Student: The target is the flagellar protein FlbD from Bacillota: MIELVGLNGKTFFLNADLIFKIEETPDTIITLVDDRNIIVRNKAVEIKKLIIEYRREILADSQNLDSINKER

The starting nanobody, numbered sequentially along its chain, is: EVQLVESGGGLVQPGGSLRLSCAASRFSIEYNLTYWVRQAPGKGLEWVSEIAAYDGTTKYPDSVKGRFTISRDNAKNTLYLQMNSLRPEDTAVYYCAARVIYDEGNIQWVRDYRGQGTLVTVSS

Computed backbone of the complex, before any changes:
Amino acid sequence: MIELVGLNGKTFFLNADLIFKIEETPDTIITLVDDRNIIVRNKAVEIKKLIIEYRREILADSQNLDSINKER
Amino acid sequence: EVQLVESGGGLVQPGGSLRLSCAASRFSIEYNLTYWVRQAPGKGLEWVSEIAAYDGTTKYPDSVKGRFTISRDNAKNTLYLQMNSLRPEDTAVYYCAARVIYDEGNIQWVRDYRGQGTLVTVSS
Repeated sequence: MIELVGLNGKTFFLNADLIFKIEETPDTIITLVDDRNIIVRNKAVEIKKLIIEYRREILADSQNLDSINKER
Repeated sequence: EVQLVESGGGLVQPGGSLRLSCAASRFSIEYNLTYWVRQAPGKGLEWVSEIAAYDGTTKYPDSVKGRFTISRDNAKNTLYLQMNSLRPEDTAVYYCAARVIYDEGNIQWVRDYRGQGTLVTVSS
């Protein structure tokens, strides 16, 4: 999950795996894989960074699961 | 259900003028971005004007700047495009469009809507 901020200043969490594309026109528009759109204050560069950190956390969790399974 | 209905298209001679109208329903043109796009025969869509939500700031591409004027009547919920000094290359189907924001809790959803279009033909 990544934390985003709407134009209304309120925060919400989004599953980054649902993101199809991100555009600035000039506001940031996130298009989901189901073709719905969300408008946010976050800049596209910031969201890219959040996605990278999210994927690092997933990779770390997968490696931890493999270590647990091997100890069995 | 959101609807946009354009009218006012027709045949006009070069140098002439037309005013297009767009009646909007189920959303406020004052509180949402509205704009005009056009599609010439065999071409893609071209943005030709917009009017911002709330303060009504207008923008135009160089191709129509000084000749086209977007306006709105918030009481009638109607968007207008005044087209002056028309040229044959302005021949197109003109579409009224809106980018509508919907609040759901902390999430702001956005949907784009476009009308059916009205044909403008500029020819002798």

Tutor: All the structures and binding effects here are computed estimates that only experiments could confirm.

Student: The first variant is I29L/N106D. The binder's Ile29, in CDR1, has no steady target contact, while Asn106, in CDR3, rests against target Lys10 and hydrogen-bonds to the backbone of target Thr11. Does the variant bind more or less avidly?

Tutor: Less avidly, the predictions suggest, so the starting design remains the incumbent. No reliable bound structure emerges. Aspartate lacks asparagine's side-chain hydrogen-bond donor, which may matter, but either substitution could be responsible.

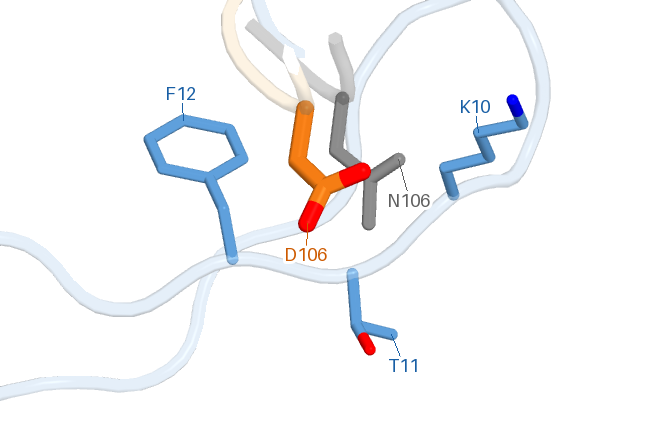
N106D is shown with the old side chain in gray, the new one in orange, and target Lys10, Thr11 and Phe12 in blue. The close-ups each come from a single predicted structure, whose polar contacts are dashed; only those that persist from model to model count as bonds in the text.

Student: In K59R/I101L, the binder's Lys59, in CDR2, starts without a steady partner, and Ile101, in CDR3, only grazes target Ile39. Is this better, worse or a tie?

Tutor: A predicted tie, so neither substitution is kept. Leu101 settles against target Ile39, apparently to little effect, and Arg59 still finds no partner.

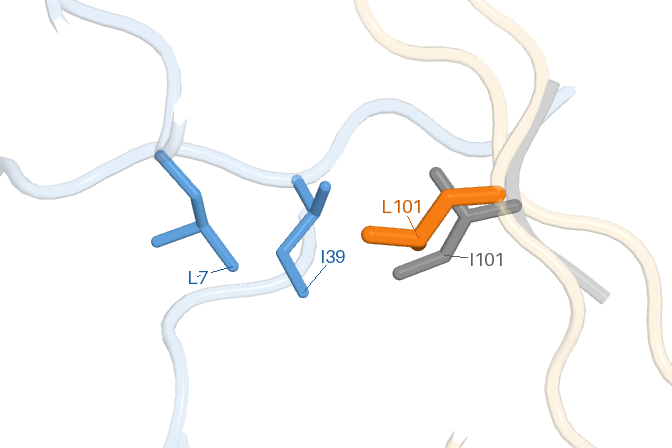
I101L is shown with target Leu7 and Ile39.

Student: E50Y replaces a CDR2 glutamate that makes no lasting target contact. Is this a stronger binder than the incumbent, or a weaker one?

Tutor: A much stronger one, as modelled, and it becomes the incumbent. Tyr50 lies against target Pro26 and Asp27 and hydrogen-bonds to the latter, while the binder's Arg99 gains packing against target Thr25. An aromatic ring with a hydroxyl probably suits this loop, covering the proline and removing a negative charge near the aspartate.

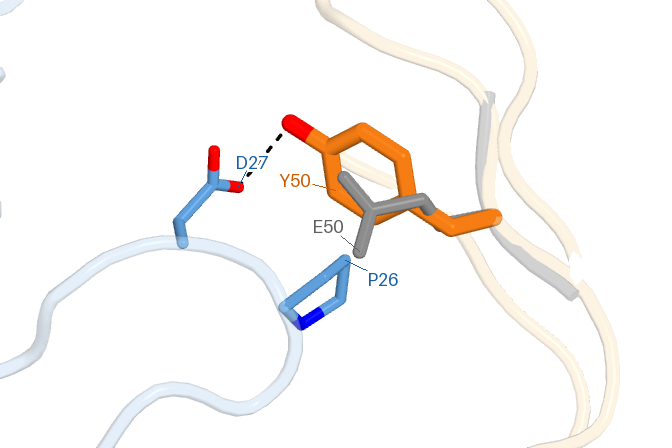
E50Y is shown with target Pro26 and Asp27, the old binder laid onto the new pose.

Student: Next is I101L/Q108V. The binder's Ile101 now has no steady contact. Its Gln108, in CDR3, leans on target Leu7 and Asn8, hydrogen-bonds to their backbones, and pairs backbone to backbone with target Ile39. Is this likely to hurt?

Tutor: Yes, it is expected to hurt badly, and it is dropped. No dependable pose is found. Losing glutamine's side-chain hydrogen bonds is a possible cause, though the pair cannot establish that.

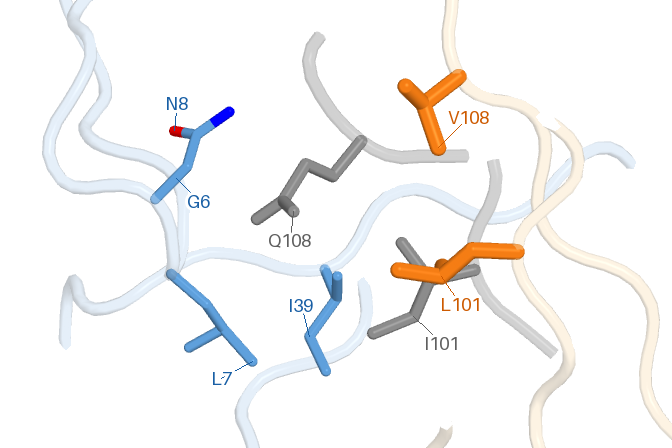
I101L/Q108V is laid onto the earlier design's pose beside target Leu7, Asn8 and Ile39.

Student: Briefly, how does Q108V alone change binding, replacing that same glutamine against target Leu7 and Asn8?

Tutor: It sharply erodes predicted binding, so the incumbent stays. Again the binder cannot be placed with confidence. Valine is enough to do the damage in this background, perhaps because it gives up the amide's bonds without settling in.

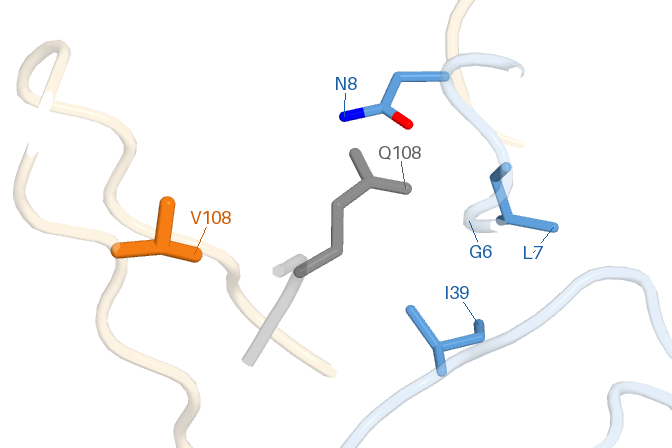
Q108V is laid onto the earlier design's pose beside target Leu7, Asn8 and Ile39.

Student: L33I/Q108V changes that glutamine together with the binder's Leu33, in CDR1, which presses against target Leu7 and Ile39. Is it a gain or a loss?

Tutor: A computed gain, and both substitutions join Tyr50 in the incumbent. Val108 nestles against target Leu7, Asn8 and Ile39 and keeps the backbone pairing, while Ile33 only brushes target Leu7, Asp27 and Ile39. The binder's Asp103 and Gly105 now hydrogen-bond to target Asn8, and its Asn106 releases target Lys10 and Thr11.

Valine's effect therefore depends on position 33. Perhaps Leu33 occupies hydrophobic surface that valine needs, and replacing it makes room.

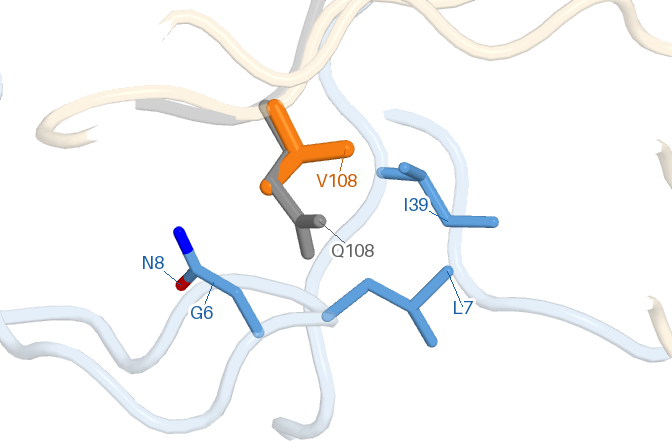
Q108V is shown with target Gly6, Leu7, Asn8 and Ile39.

Student: V110H replaces a CDR3 valine that sits against target Asn37 and Ile39 and shares a backbone hydrogen bond with that asparagine. Is binding more or less avid?

Tutor: Far less avid, by prediction, so valine stays. There is no trustworthy pose to inspect, but the larger, more polar histidine may fit poorly where the two backbones run close together.

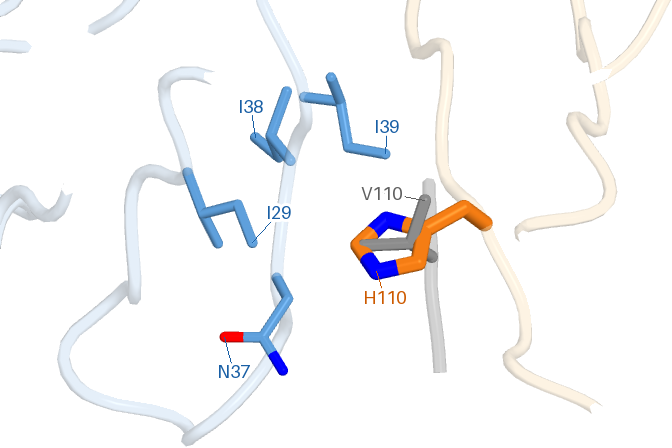
V110H is shown with target Ile29, Asn37, Ile38 and Ile39.

Student: In Y50E/I101P, the binder's Tyr50 starts on target Pro26 and Asp27, and its Ile101 just reaches target Leu7. Better, worse or a tie?

Tutor: Much worse in the predictions, and it is discarded. No convincing complex forms. Glutamate gives up the ring's contacts and proline could distort CDR3, but their effects are not separated here.

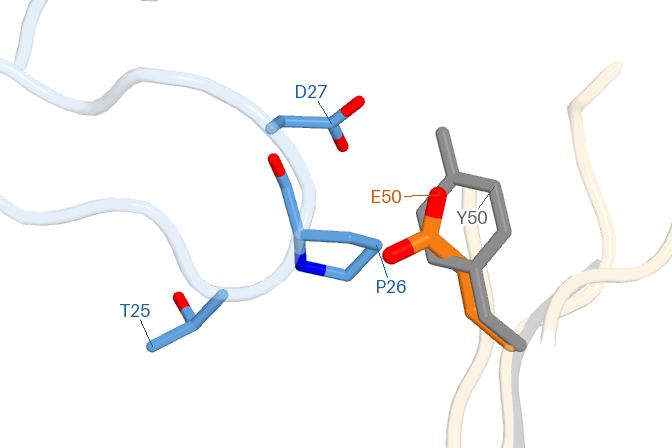
Y50E is shown with target Thr25, Pro26 and Asp27, the variant laid onto the earlier design's pose.

Student: Then comes R99M/N106W. The binder's Arg99, in CDR3, hydrogen-bonds to the side chain and backbone of target Thr25, contacts target Ile29 and forms a salt bridge with target Asp27. Its Asn106 skims target Phe12. Is this a stronger or a weaker binder?

Tutor: A far weaker one, as computed, and it is not kept. Met99 retains only the packing against target Ile29, and Trp106 still just skims target Phe12. Methionine cannot replace arginine's charge or hydrogen bonds, which is the likelier explanation, though tryptophan may contribute.

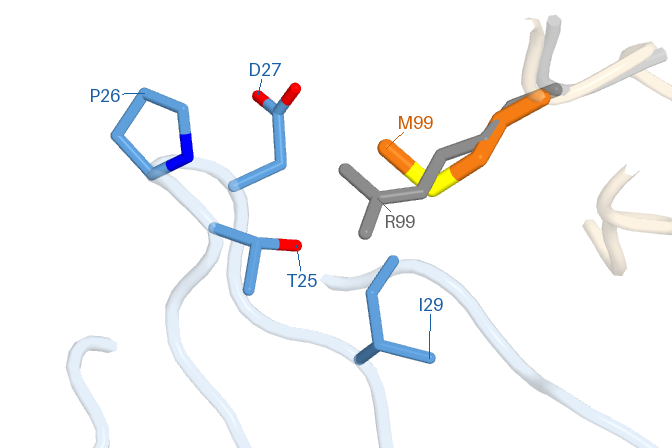
R99M is shown with target Thr25, Pro26, Asp27 and Ile29.

Student: I33N/R99V replaces that same arginine along with the binder's Ile33, which lightly touches target Leu7, Asp27 and Ile39. Is it likely to hurt the interaction?

Tutor: Yes, the predicted harm is large, and the incumbent stands. No reliable pose results. A short, nonpolar valine presumably cannot hold the target loop as arginine does, but the asparagine's share is unclear from this pair.

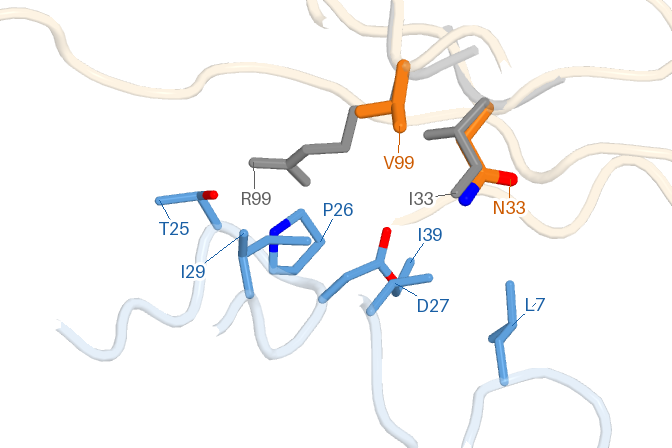
I33N/R99V is laid onto the earlier design's pose beside target Leu7, Thr25, Asp27, Ile29 and Ile39.

Student: Y50E/D103P changes the tyrosine on target Pro26 and Asp27, plus the binder's Asp103, in CDR3, which touches and hydrogen-bonds to target Asn8. How does it change binding?

Tutor: It erodes modelled binding and is set aside. Glu50 still meets target Pro26 but brings a like charge near target Asp27, and Pro103 has no steady contact. The binder's Lys59 gains a salt bridge to target Asp27, and its Asn106 returns to target Lys10 and Thr11, apparently without offsetting the repulsion and lost bonds.

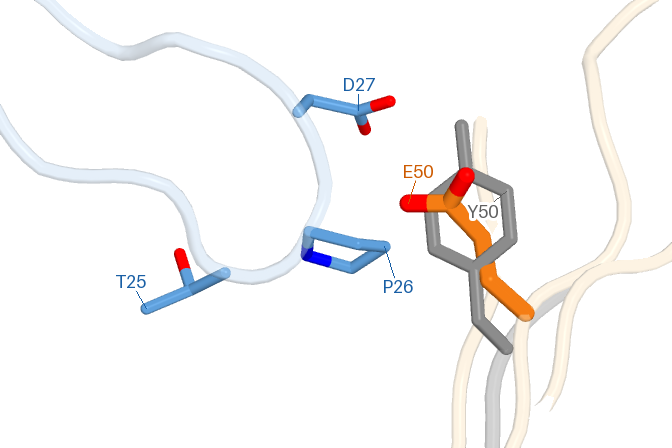
Y50E is shown with target Thr25, Pro26 and Asp27.

Student: Is Y50E alone, replacing that tyrosine on target Pro26 and Asp27, a gain or a loss?

Tutor: A large predicted loss, so tyrosine stays. No pose is dependable, but lost packing and charge repulsion are plausible causes. The contacts do not settle why the loss is milder alongside D103P.

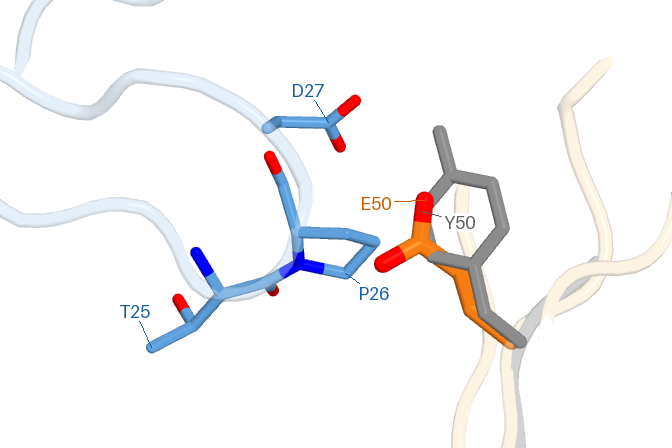
Y50E is laid onto the earlier design's pose beside target Thr25, Pro26 and Asp27.

Student: Y50F/D103T alters two binder side chains that hydrogen-bond to target Asp27 and Asn8, respectively. Does it bind more or less avidly?

Tutor: Less avidly, according to the model, and neither substitution is kept. Phe50 preserves the packing but has no hydroxyl for target Asp27, and Thr103 hardly reaches target Asn8. The binder also loses Arg99's salt bridge and Gly105's hydrogen bond. These polar links probably matter, though neither substitution can be blamed alone.

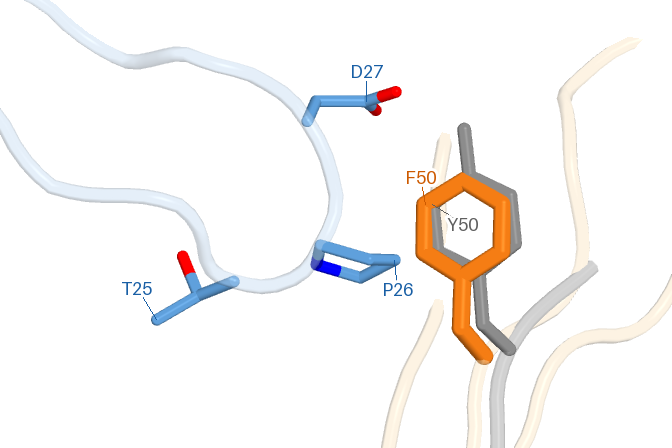
Y50F is shown with target Thr25, Pro26 and Asp27.

Student: Y50G puts glycine in place of the tyrosine on target Pro26 and Asp27. Better, worse or a tie?

Tutor: Far worse, as predicted binding goes, and the incumbent holds. Gly50 scarcely meets target Pro26, the binder's framework Trp47 loses that proline, and its Arg99 loses part of its hold on target Thr25. New contacts with target Asp27 and Glu23 do not compensate. Since glycine is uncharged, the tyrosine seems valuable in itself, beyond having replaced an acid.

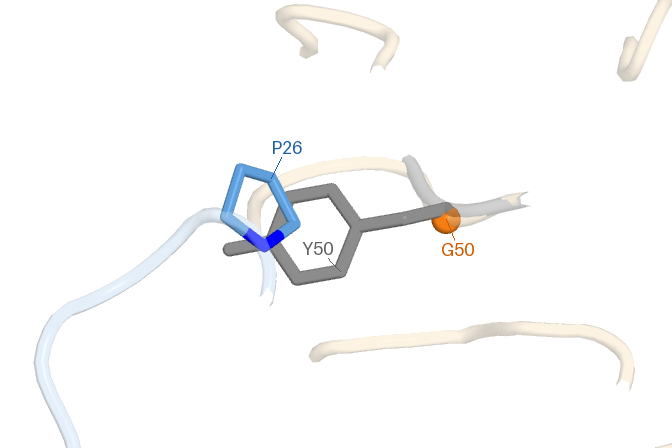
Y50G is shown with target Pro26, the old binder laid onto the new pose.

Student: I33N alone replaces the isoleucine that brushes target Leu7, Asp27 and Ile39. Is this a stronger or a weaker binder?

Tutor: Neither; it is expected to bind about equally, so Ile33 stays. Asn33 hydrogen-bonds to target Asp27, while the binder's Glu104 takes over from Asp103 in bonding to target Asn8. The new bond may merely repay the cost of shedding water. This tolerance also points to R99V as the main problem in I33N/R99V.

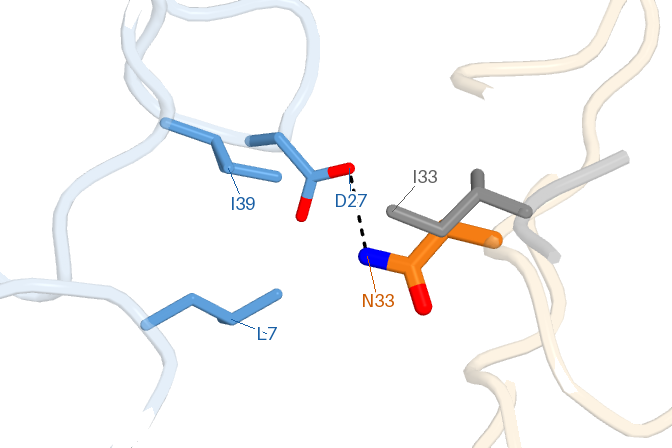
I33N is shown with target Leu7, Asp27 and Ile39.

Student: N106L replaces the CDR3 asparagine that skims target Phe12. Is that likely to hurt?

Tutor: No, the computed interaction stays about the same, and the incumbent is unchanged. Leu106 rests on target Phe12, and the binder's Gly105 backbone gains a hydrogen bond to target Lys10. Extra contact here seems to add little.

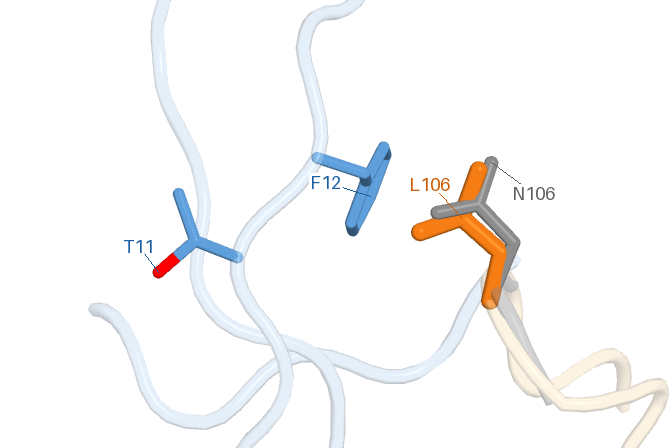
N106L is shown with target Thr11 and Phe12.

Student: V108T replaces the binder's valine against target Leu7, Asn8 and Ile39. How does that change binding?

Tutor: It erodes predicted binding, so valine is retained. Thr108 keeps the backbone pairing and the contact with target Leu7, even bonding to that leucine's backbone, but stops packing against target Asn8 and Ile39. The binder's Asp103 lets go of target Asn8, and its Arg99 loses the salt bridge. With threonine so similar in shape, valine's nonpolar surface is probably what helps in this background.

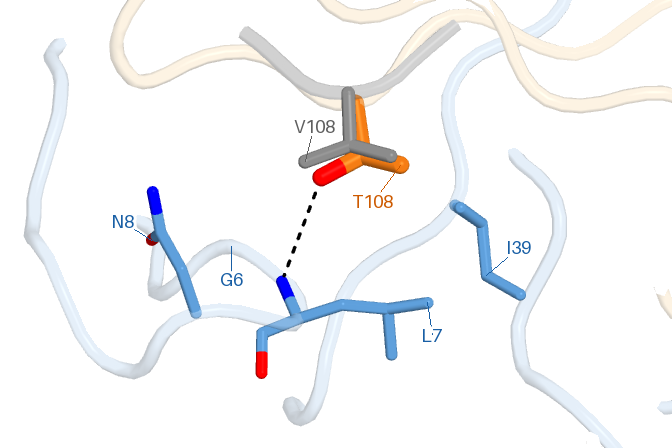
V108T is shown with target Gly6, Leu7, Asn8 and Ile39.

Student: Which design is best overall?

Tutor: The one carrying L33I/E50Y/Q108V, which has a confidently modelled interface and is predicted to bind far better than the start: EVQLVESGGGLVQPGGSLRLSCAASRFSIEYNITYWVRQAPGKGLEWVSYIAAYDGTTKYPDSVKGRFTISRDNAKNTLYLQMNSLRPEDTAVYYCAARVIYDEGNIVWVRDYRGQGTLVTVSS

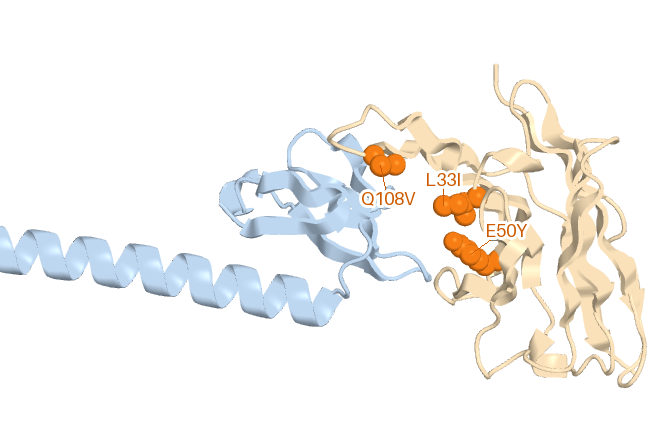
The final complex is shown with the target in pale blue, the binder in pale orange, and the side chains changed by L33I/E50Y/Q108V as orange spheres.

Student: What does this target want from a binder?

Tutor: At the target loop from Thr25 to Asp27, the predictions favor a hydrogen-bonding aromatic residue, the binder's Tyr50, and a long, positive hydrogen-bond donor, its Arg99. The binder's Trp47 and Lys59 help cover target Pro26.

Along the target strand from Arg36 to Ile39, they favor backbone pairing and compact nonpolar side chains at binder positions 108 and 110. The binder's Ile107 covers target Phe12 and Ile38, and its Trp109 covers target Leu32, Arg36 and Ile38, though no variant tests either. Its Asp103 and Gly105 hold target Asn8.

They argue against glutamate or glycine at binder position 50, histidine at 110, threonine in place of Val108, and probably nonpolar replacements for Arg99. Leucine at 106 and asparagine at 33 are tolerated without benefit. Positions 33 and 108 are best chosen together, since the predictions favor Val108 with Ile33 and strongly disfavor it with Leu33.